# Editing a minibinder against an anti-sigma factor antagonist

The target was an anti-sigma factor antagonist from Nocardiopsaceae.

Target sequence: MHRLGLSTRVENHSVIVSVEGDLDIATADDLHEHVLSAIDKHGPWLILDLTGLEFMDSSGLNVVINAYRSVKEHGGSLALAAPNERVTKVVRLVGLHRQVPVHNSVSAAVNAMELLESKQQAG

Starting binder: SALSAKELFELMKEFGGYEIEYSDEEIEEGEEYDLEANGEKFYVKLVDDNLYIYDEEDDELLFVMPFDKDGNFFKLKKRQ

Folding the sequences together gives this model.
């Protein structure tokens, strides 16, 4: 049985969703539902913590893209934190890194997200 | 659900801002082809209606996606 480890925490104004395991056709819907719930409860400043993510196929990529679109629709932003080399190369293959910041650590992603939110609020 | 080849191409166009052209004349089962996207170099192999995409430097399988036989989504050059 495939299992995806998901947890949510809030740091400042950022919602951090941590993902462990493989993100594929068997697990993608779990992440999708978890992310939508997290955004609804805590807001659209979303960080996906990919520290524990081993593999992502096109089903998983689709969930990440839908998350991006959802937060943009709600006036927020998406960032990715700590992807491994394999996942990083997939992100670069599709060009997602050009629109979605990729950070080496969750703390770096949080700091950048706070700055981004601050600039949008200063409007 | 999984992204189709067409959907992936539209995503790459949207995010990457690159034009990628695909020639469908000579993609042969099991043969390797070069792919360059967003400044990165890969190679691909068609197996059973799927494209297997590998890192050119270490031969690591990075991604598998459905292949659209009627599509012209990627410009591919047969590997030497």
């Amino acid at each position: 049985m495939h299992r995806l480890g998901l947890s949510t925490r809030v740091e400042n104004h950022s919602v951090i969703v941590s993902v462990e395991g493989d993100l594929d056709i068997a697990t993608a819907d779990d992440l999708h539902e978890h992310v939508l719930s997290a955004i609804d409860k805590h807001g659209p400043w979303l960080i996906l913590d990919l520290t524990g993510l081993e593999f992502m196929d096109s089903s998983g990529l689709n969930v990440v893209i839908n998350a991006y679109r959802s937060v943009k629709e709600h006036g927020g932003s998406l960032a990715l934190a700590a992807p491994n080399e394999r996942v990083t190369k997939v992100v670069r293959l599709v060009g997602l890194h050009r629109q979605v910041p990729v950070h080496n650590s969750v703390s770096a992603a949080v700091n950048a997200m706070e700055l981004l939110e601050s600039k949008q609020q200063a409007g | 659900s999984a992204l189709s080849a067409k959907e992936l191409f539209e995503l790459m166009k949207e995010f990457g801002g690159y034009e990628i052209e695909y020639s469908d004349e000579e993609i042969e089962e099991g043969e390797e082809y070069d792919l360059e996207a967003n400044g990165e170099k890969f190679y691909v192999k068609l197996v059973d209606d799927n494209l297997y995409i590998y890192d050119e430097e270490d031969d690591e399988l990075l991604f598998v996606m459905p292949f659209d036989k009627d599509g012209n989504f990627f410009k591919l050059k047969k590997r030497q």

All structures and changes in binding were computed, not measured.

## Round 1: L11I

Binder Leu11, in the first helix, rested against target Ile65. Its replacement by isoleucine was predicted to stabilize the complex, and the edit was carried forward. Ile11 touched the same residue, so the contacts did not explain the gain, though its different branching may have fitted that nonpolar surface better.

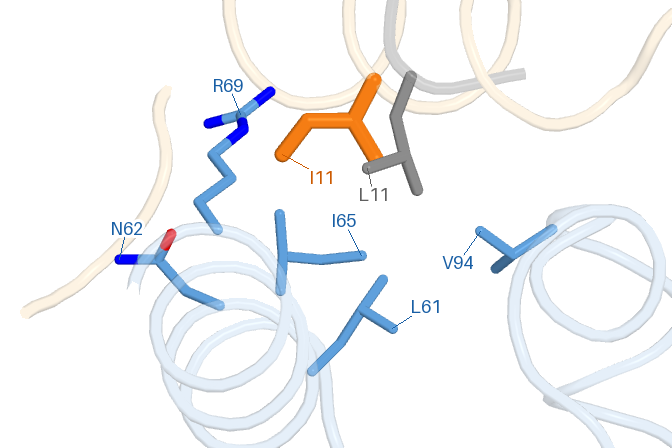
L11I near target Ile65 and Val94, with the old side chain gray, the new one orange and target residues blue. Only one of the repeated predictions is pictured each time, with dashes for its possible hydrogen bonds; the text goes by what most predictions agree on, which may be fewer bonds.

## Round 2: L3I, N38S and L62Q

In the binder's loops, Leu3 touched target Ser58 and Asn62, while Asn38 met target His97 and hydrogen-bonded to the Arg92 backbone. Binder Leu62, in the fourth strand, lay against target Lys89.

The modelled interface deteriorated relative to the best design so far, and the edits were dropped. Ile3 kept its partners and Ser38 kept the hydrogen bond, but the His97 contact disappeared and Gln62 only grazed the target. Poorer packing against Lys89 was one possible cause.

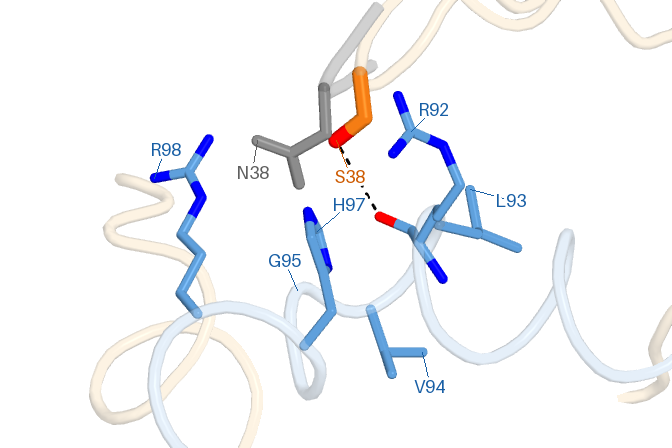
N38S beside target Arg92 and His97.

## Round 3: E14Q, D55W and L62Y

Binder Glu14 and Asp55 formed salt bridges with target Arg69 and Lys89, respectively, and binder Leu62 also touched Lys89. This variant was predicted to bind far worse and was discarded. Gln14 still hydrogen-bonded to Arg69, and both new aromatic rings reached Lys89, but the two salt bridges were gone. Removing acids opposite basic residues probably mattered, although no edit was tested alone.

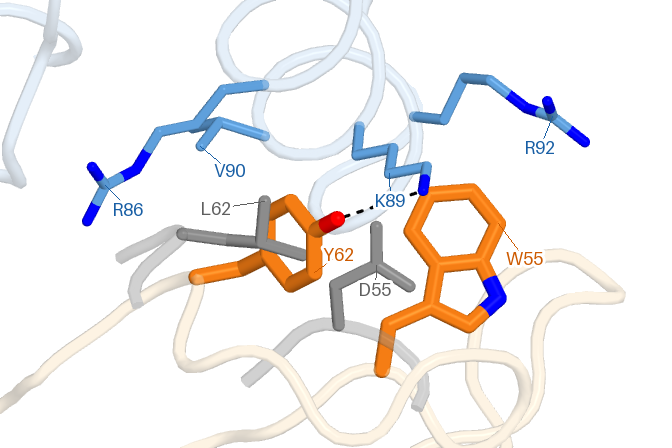
L62Y and D55W near target Arg86 and Lys89.

## Round 4: K78P

Binder Lys78 sat in a loop with no lasting target contact. Proline there was predicted to destabilize the complex, so lysine stayed. Pro78 also lacked a steady partner, leaving no direct explanation, although proline's restricted backbone may have altered the loop.

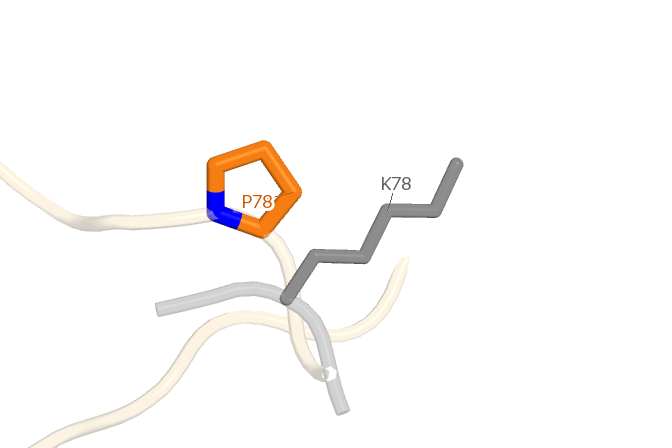
K78P, with no target residue near enough to draw.

## Round 5: F15L

From the first helix, binder Phe15 contacted target Ile65, Tyr68, Gly95, Leu96 and Gln99. The leucine variant was predicted to bind worse and was set aside. Leu15 retained Leu96 and Gln99 but lost the others. Hydrophobic character alone seemed insufficient where a broad ring had spanned the patch.

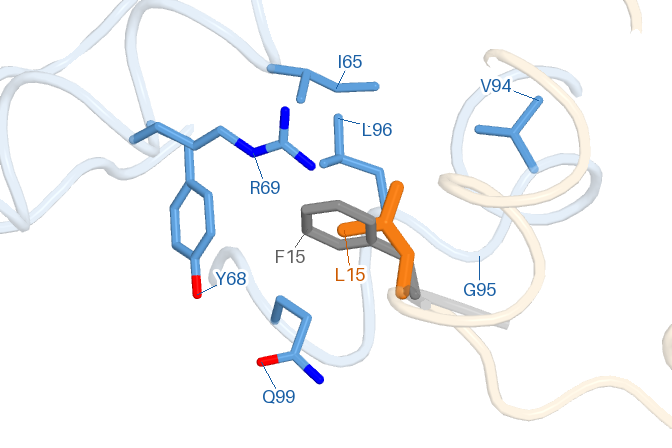
F15L among target Ile65, Tyr68, Leu96 and Gln99.

## Round 6: L35N

Binder Leu35, in the first strand, only brushed target Leu93. With asparagine, predicted binding was essentially unchanged, and the edit was not kept. Asn35 made no persistent target contact, while contacts elsewhere were both gained and lost. This position apparently contributed little to the interface.

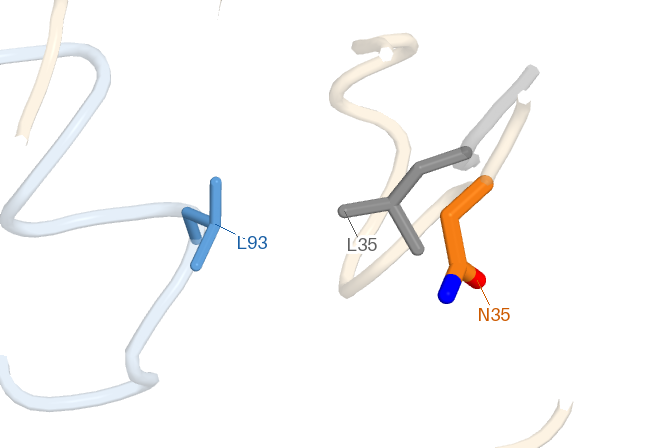
L35N near target Leu93.

## Round 7: I53V

Binder Ile53, in the third strand, pressed against target Leu93. On shortening it to valine, the modelled interface deteriorated, so isoleucine remained. Val53 scarcely reached Leu93, suggesting that removing even one carbon loosened the packing around this nonpolar side chain.

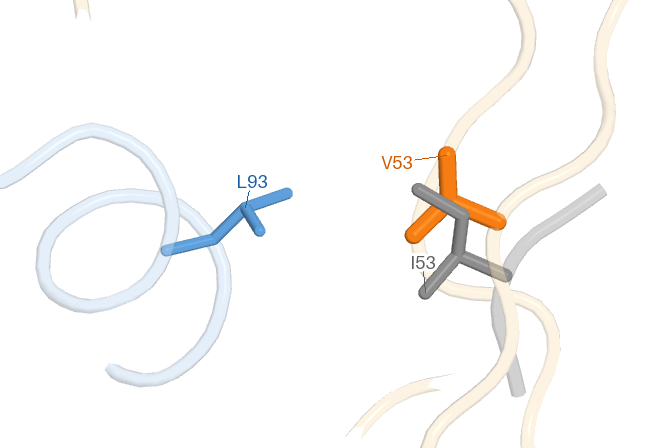
I53V beside target Leu93.

## Round 8: A37L

Binder Ala37, in the first strand, made only glancing contact with target Leu93. Leucine was predicted neither to stabilize nor to destabilize the complex appreciably, and alanine stayed. Leu37 did settle against Leu93, but neighboring binder Asn38 lost its contacts with target Arg92 and His97. The gains and losses may have cancelled.

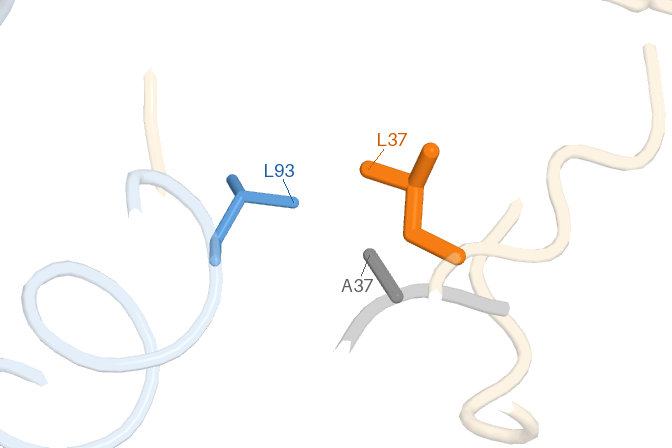
A37L next to target Leu93.

## Round 9: E14L, F15N and E60L

Binder Glu14 and Glu60 formed salt bridges with target Arg69 and Arg86, while binder Phe15 covered the patch around target Tyr68. Together, the edits were predicted to destabilize the complex greatly and were rejected.

Leu14 lost steady contact, Leu60 made only a backbone hydrogen bond to Arg86, and Asn15 touched target Gly95 and bonded to the Val94 backbone. These interactions probably could not replace both charge pairing and aromatic packing.

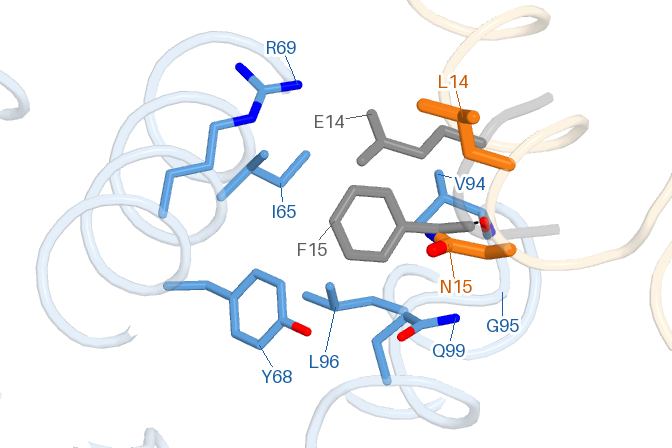
F15N and E14L near target Tyr68, Arg69 and Val94.

## Round 10: F42E

Binder Phe42, in the second strand, leaned on target Leu93. With glutamate, the design was predicted to bind worse, and the edit was dropped. Glu42 had no stable target contact, and binder Glu40 lost its salt bridge to target Arg92. A carboxylate, which prefers water, was presumably a poor substitute for a ring covering leucine.

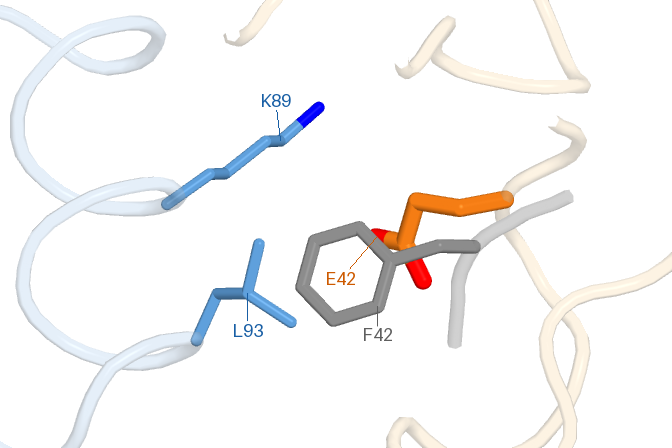
F42E near target Lys89 and Leu93.

## Round 11: D58T, V64I and G71S

Binder loop residues Asp58 and Gly71 had no regular target partners, and Val64, in the fourth strand, skimmed target Ser58. The modelled interface improved, and all three edits joined L11I in the best design so far.

Ile64 contacted target Phe55 and formed a backbone-to-backbone hydrogen bond with Ser58. Binder Leu61 also reached Phe55, and binder Phe74 reached target Leu93. Since Thr58 and Ser71 made no steady contacts, the larger Ile64 was a plausible contributor, but its effect was not isolated.

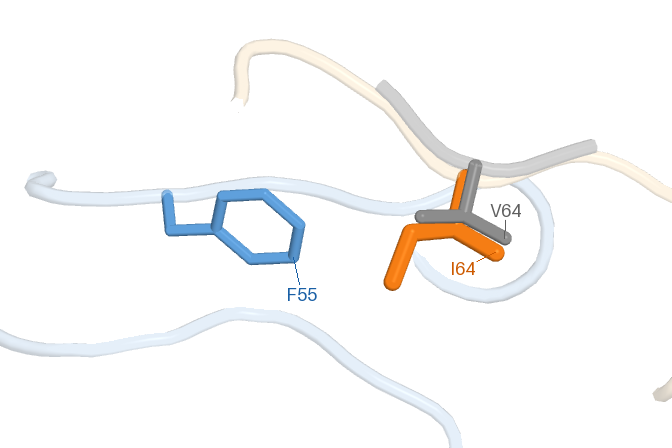
V64I beside target Phe55.

## Round 12: F63Y

Binder Phe63, in the fourth strand, nestled among target Met56, Asp57, Ser58, Leu61 and Val90. Adding a hydroxyl was predicted to destabilize the complex, so phenylalanine was retained. Tyr63 lost target Met56 and Leu61, while binder Leu61 and Ile64 both lost target Phe55. The polar tip may have fitted poorly and displaced this stretch of the binder.

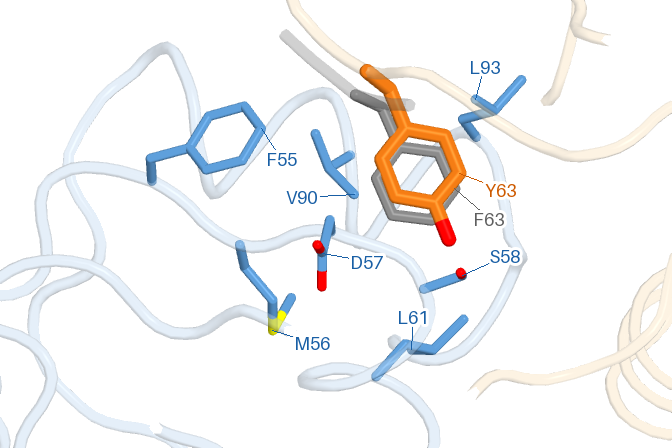
F63Y among target Met56, Leu61 and Val90.

## Round 13: L8S, M65S and F74W

Binder Leu8 lightly touched target Ser58 and Leu61, binder Met65 grazed Ser58, and binder Phe74 lay against target Leu93. The modelled interface deteriorated sharply, and none of the edits was kept. Both serines still brushed Ser58 and Trp74 still met Leu93, so the contacts explained little. Two small polar replacements and a bulkier ring might have disturbed the binder's own packing.

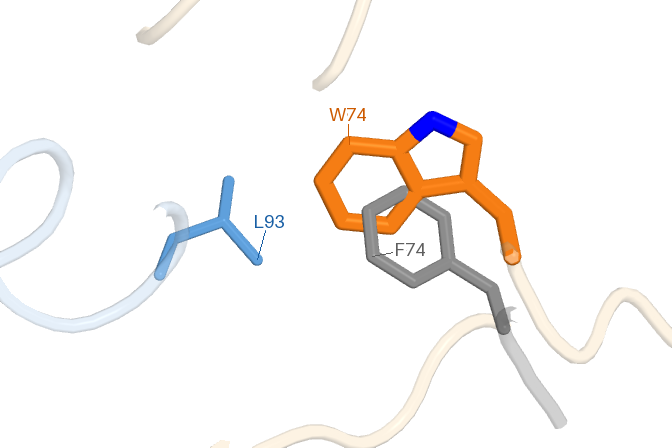
F74W beside target Leu93.

## Round 14: I20L

Binder Ile20 occupied a loop without sustained target contact. The leucine variant was predicted to bind better and became the best design so far. Leu20 had no steady target partner either, so any benefit was presumably indirect, perhaps through the shape of the loop.

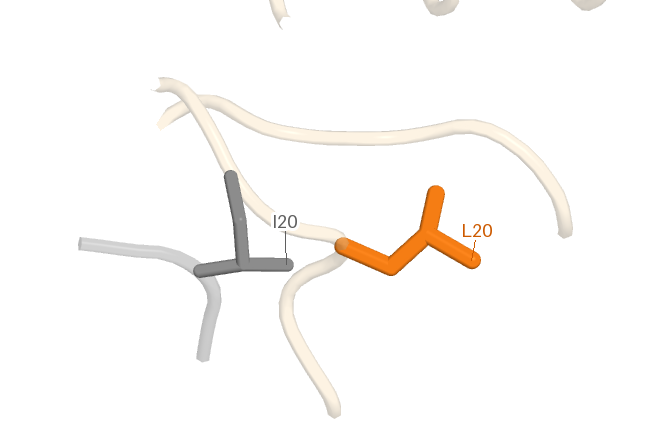
I20L, with the old binder overlaid on the new pose and no target residue close enough to show.

## Round 15: Y18F

Binder Tyr18, in a loop, hydrogen-bonded to the backbone of target Leu93. Without its hydroxyl, the design was predicted to bind far worse, and tyrosine stayed. Phe18 only skimmed target Leu93, Val94 and Gly95, and the backbone bond between binder Gly16 and Val94 also vanished. The hydroxyl probably anchored this part of the binder to the target's main chain.

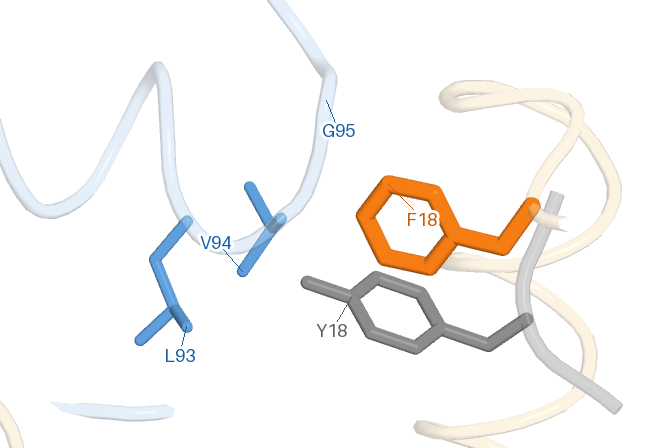
Y18F near target Leu93, Val94 and Gly95.

## Round 16: A37L, E40A and L61M

Binder Ala37 grazed target Leu93, and binder Glu40 formed a salt bridge with target Arg92. Binder Leu61 touched target Phe55 and bonded through its backbone to target Arg86. The combination was predicted to destabilize the complex and was discarded.

Leu37 gained packing against Leu93 and Met61 preserved both contacts, but Ala40 lost the salt bridge. Because A37L alone had been neutral in an earlier design, suspicion fell on E40A, without proof.

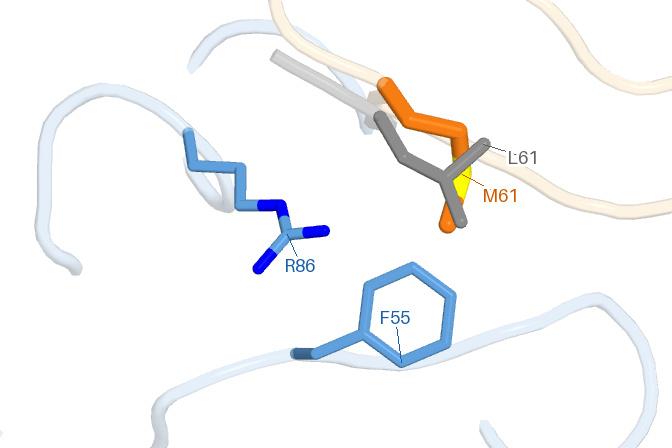
L61M near target Phe55 and Arg86.

## The final design: L11I, I20L, D58T, V64I and G71S

The best design overall came from round 14. It was predicted to bind far better than the starting binder, and its interface was modelled with confidence.

Final sequence: SALSAKELFEIMKEFGGYELEYSDEEIEEGEEYDLEANGEKFYVKLVDDNLYIYDEETDELLFIMPFDKDSNFFKLKKRQ

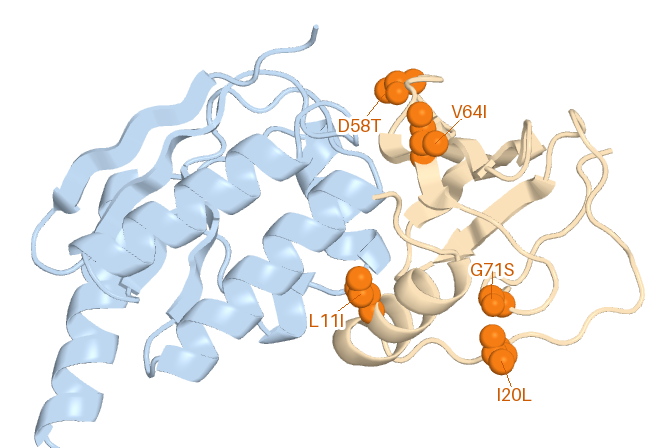
The final complex, with the target pale blue, the binder pale orange and side chains that differ from the start as orange spheres.

## What this target wanted from a binder

The predictions favored closely fitted nonpolar side chains: binder Phe15 across target Ile65, Tyr68 and Leu96, binder Ile11 against Ile65, and binder Phe63 beside target Met56 and Val90. Binder Phe42 and Ile53 covered target Leu93. Binder Ile64, against target Phe55, was favored only as part of a group of edits, and Leu20 helped without direct contact.

Among polar contacts, the clearest computed preference was for binder Tyr18 bonding to the target's Leu93 backbone. The models also favored keeping acids at binder positions 14, 40, 55 and 60, facing target Arg69, Arg92, Lys89 and Arg86, although that evidence came from combined edits.

The predictions argued against shrinking binder residues 15 or 53, placing an acid at 42, or introducing proline at 78. They also disfavored both removing the hydroxyl at 18 and adding one at 63, so the choice between tyrosine and phenylalanine appeared to depend on what surrounded the tip of the ring.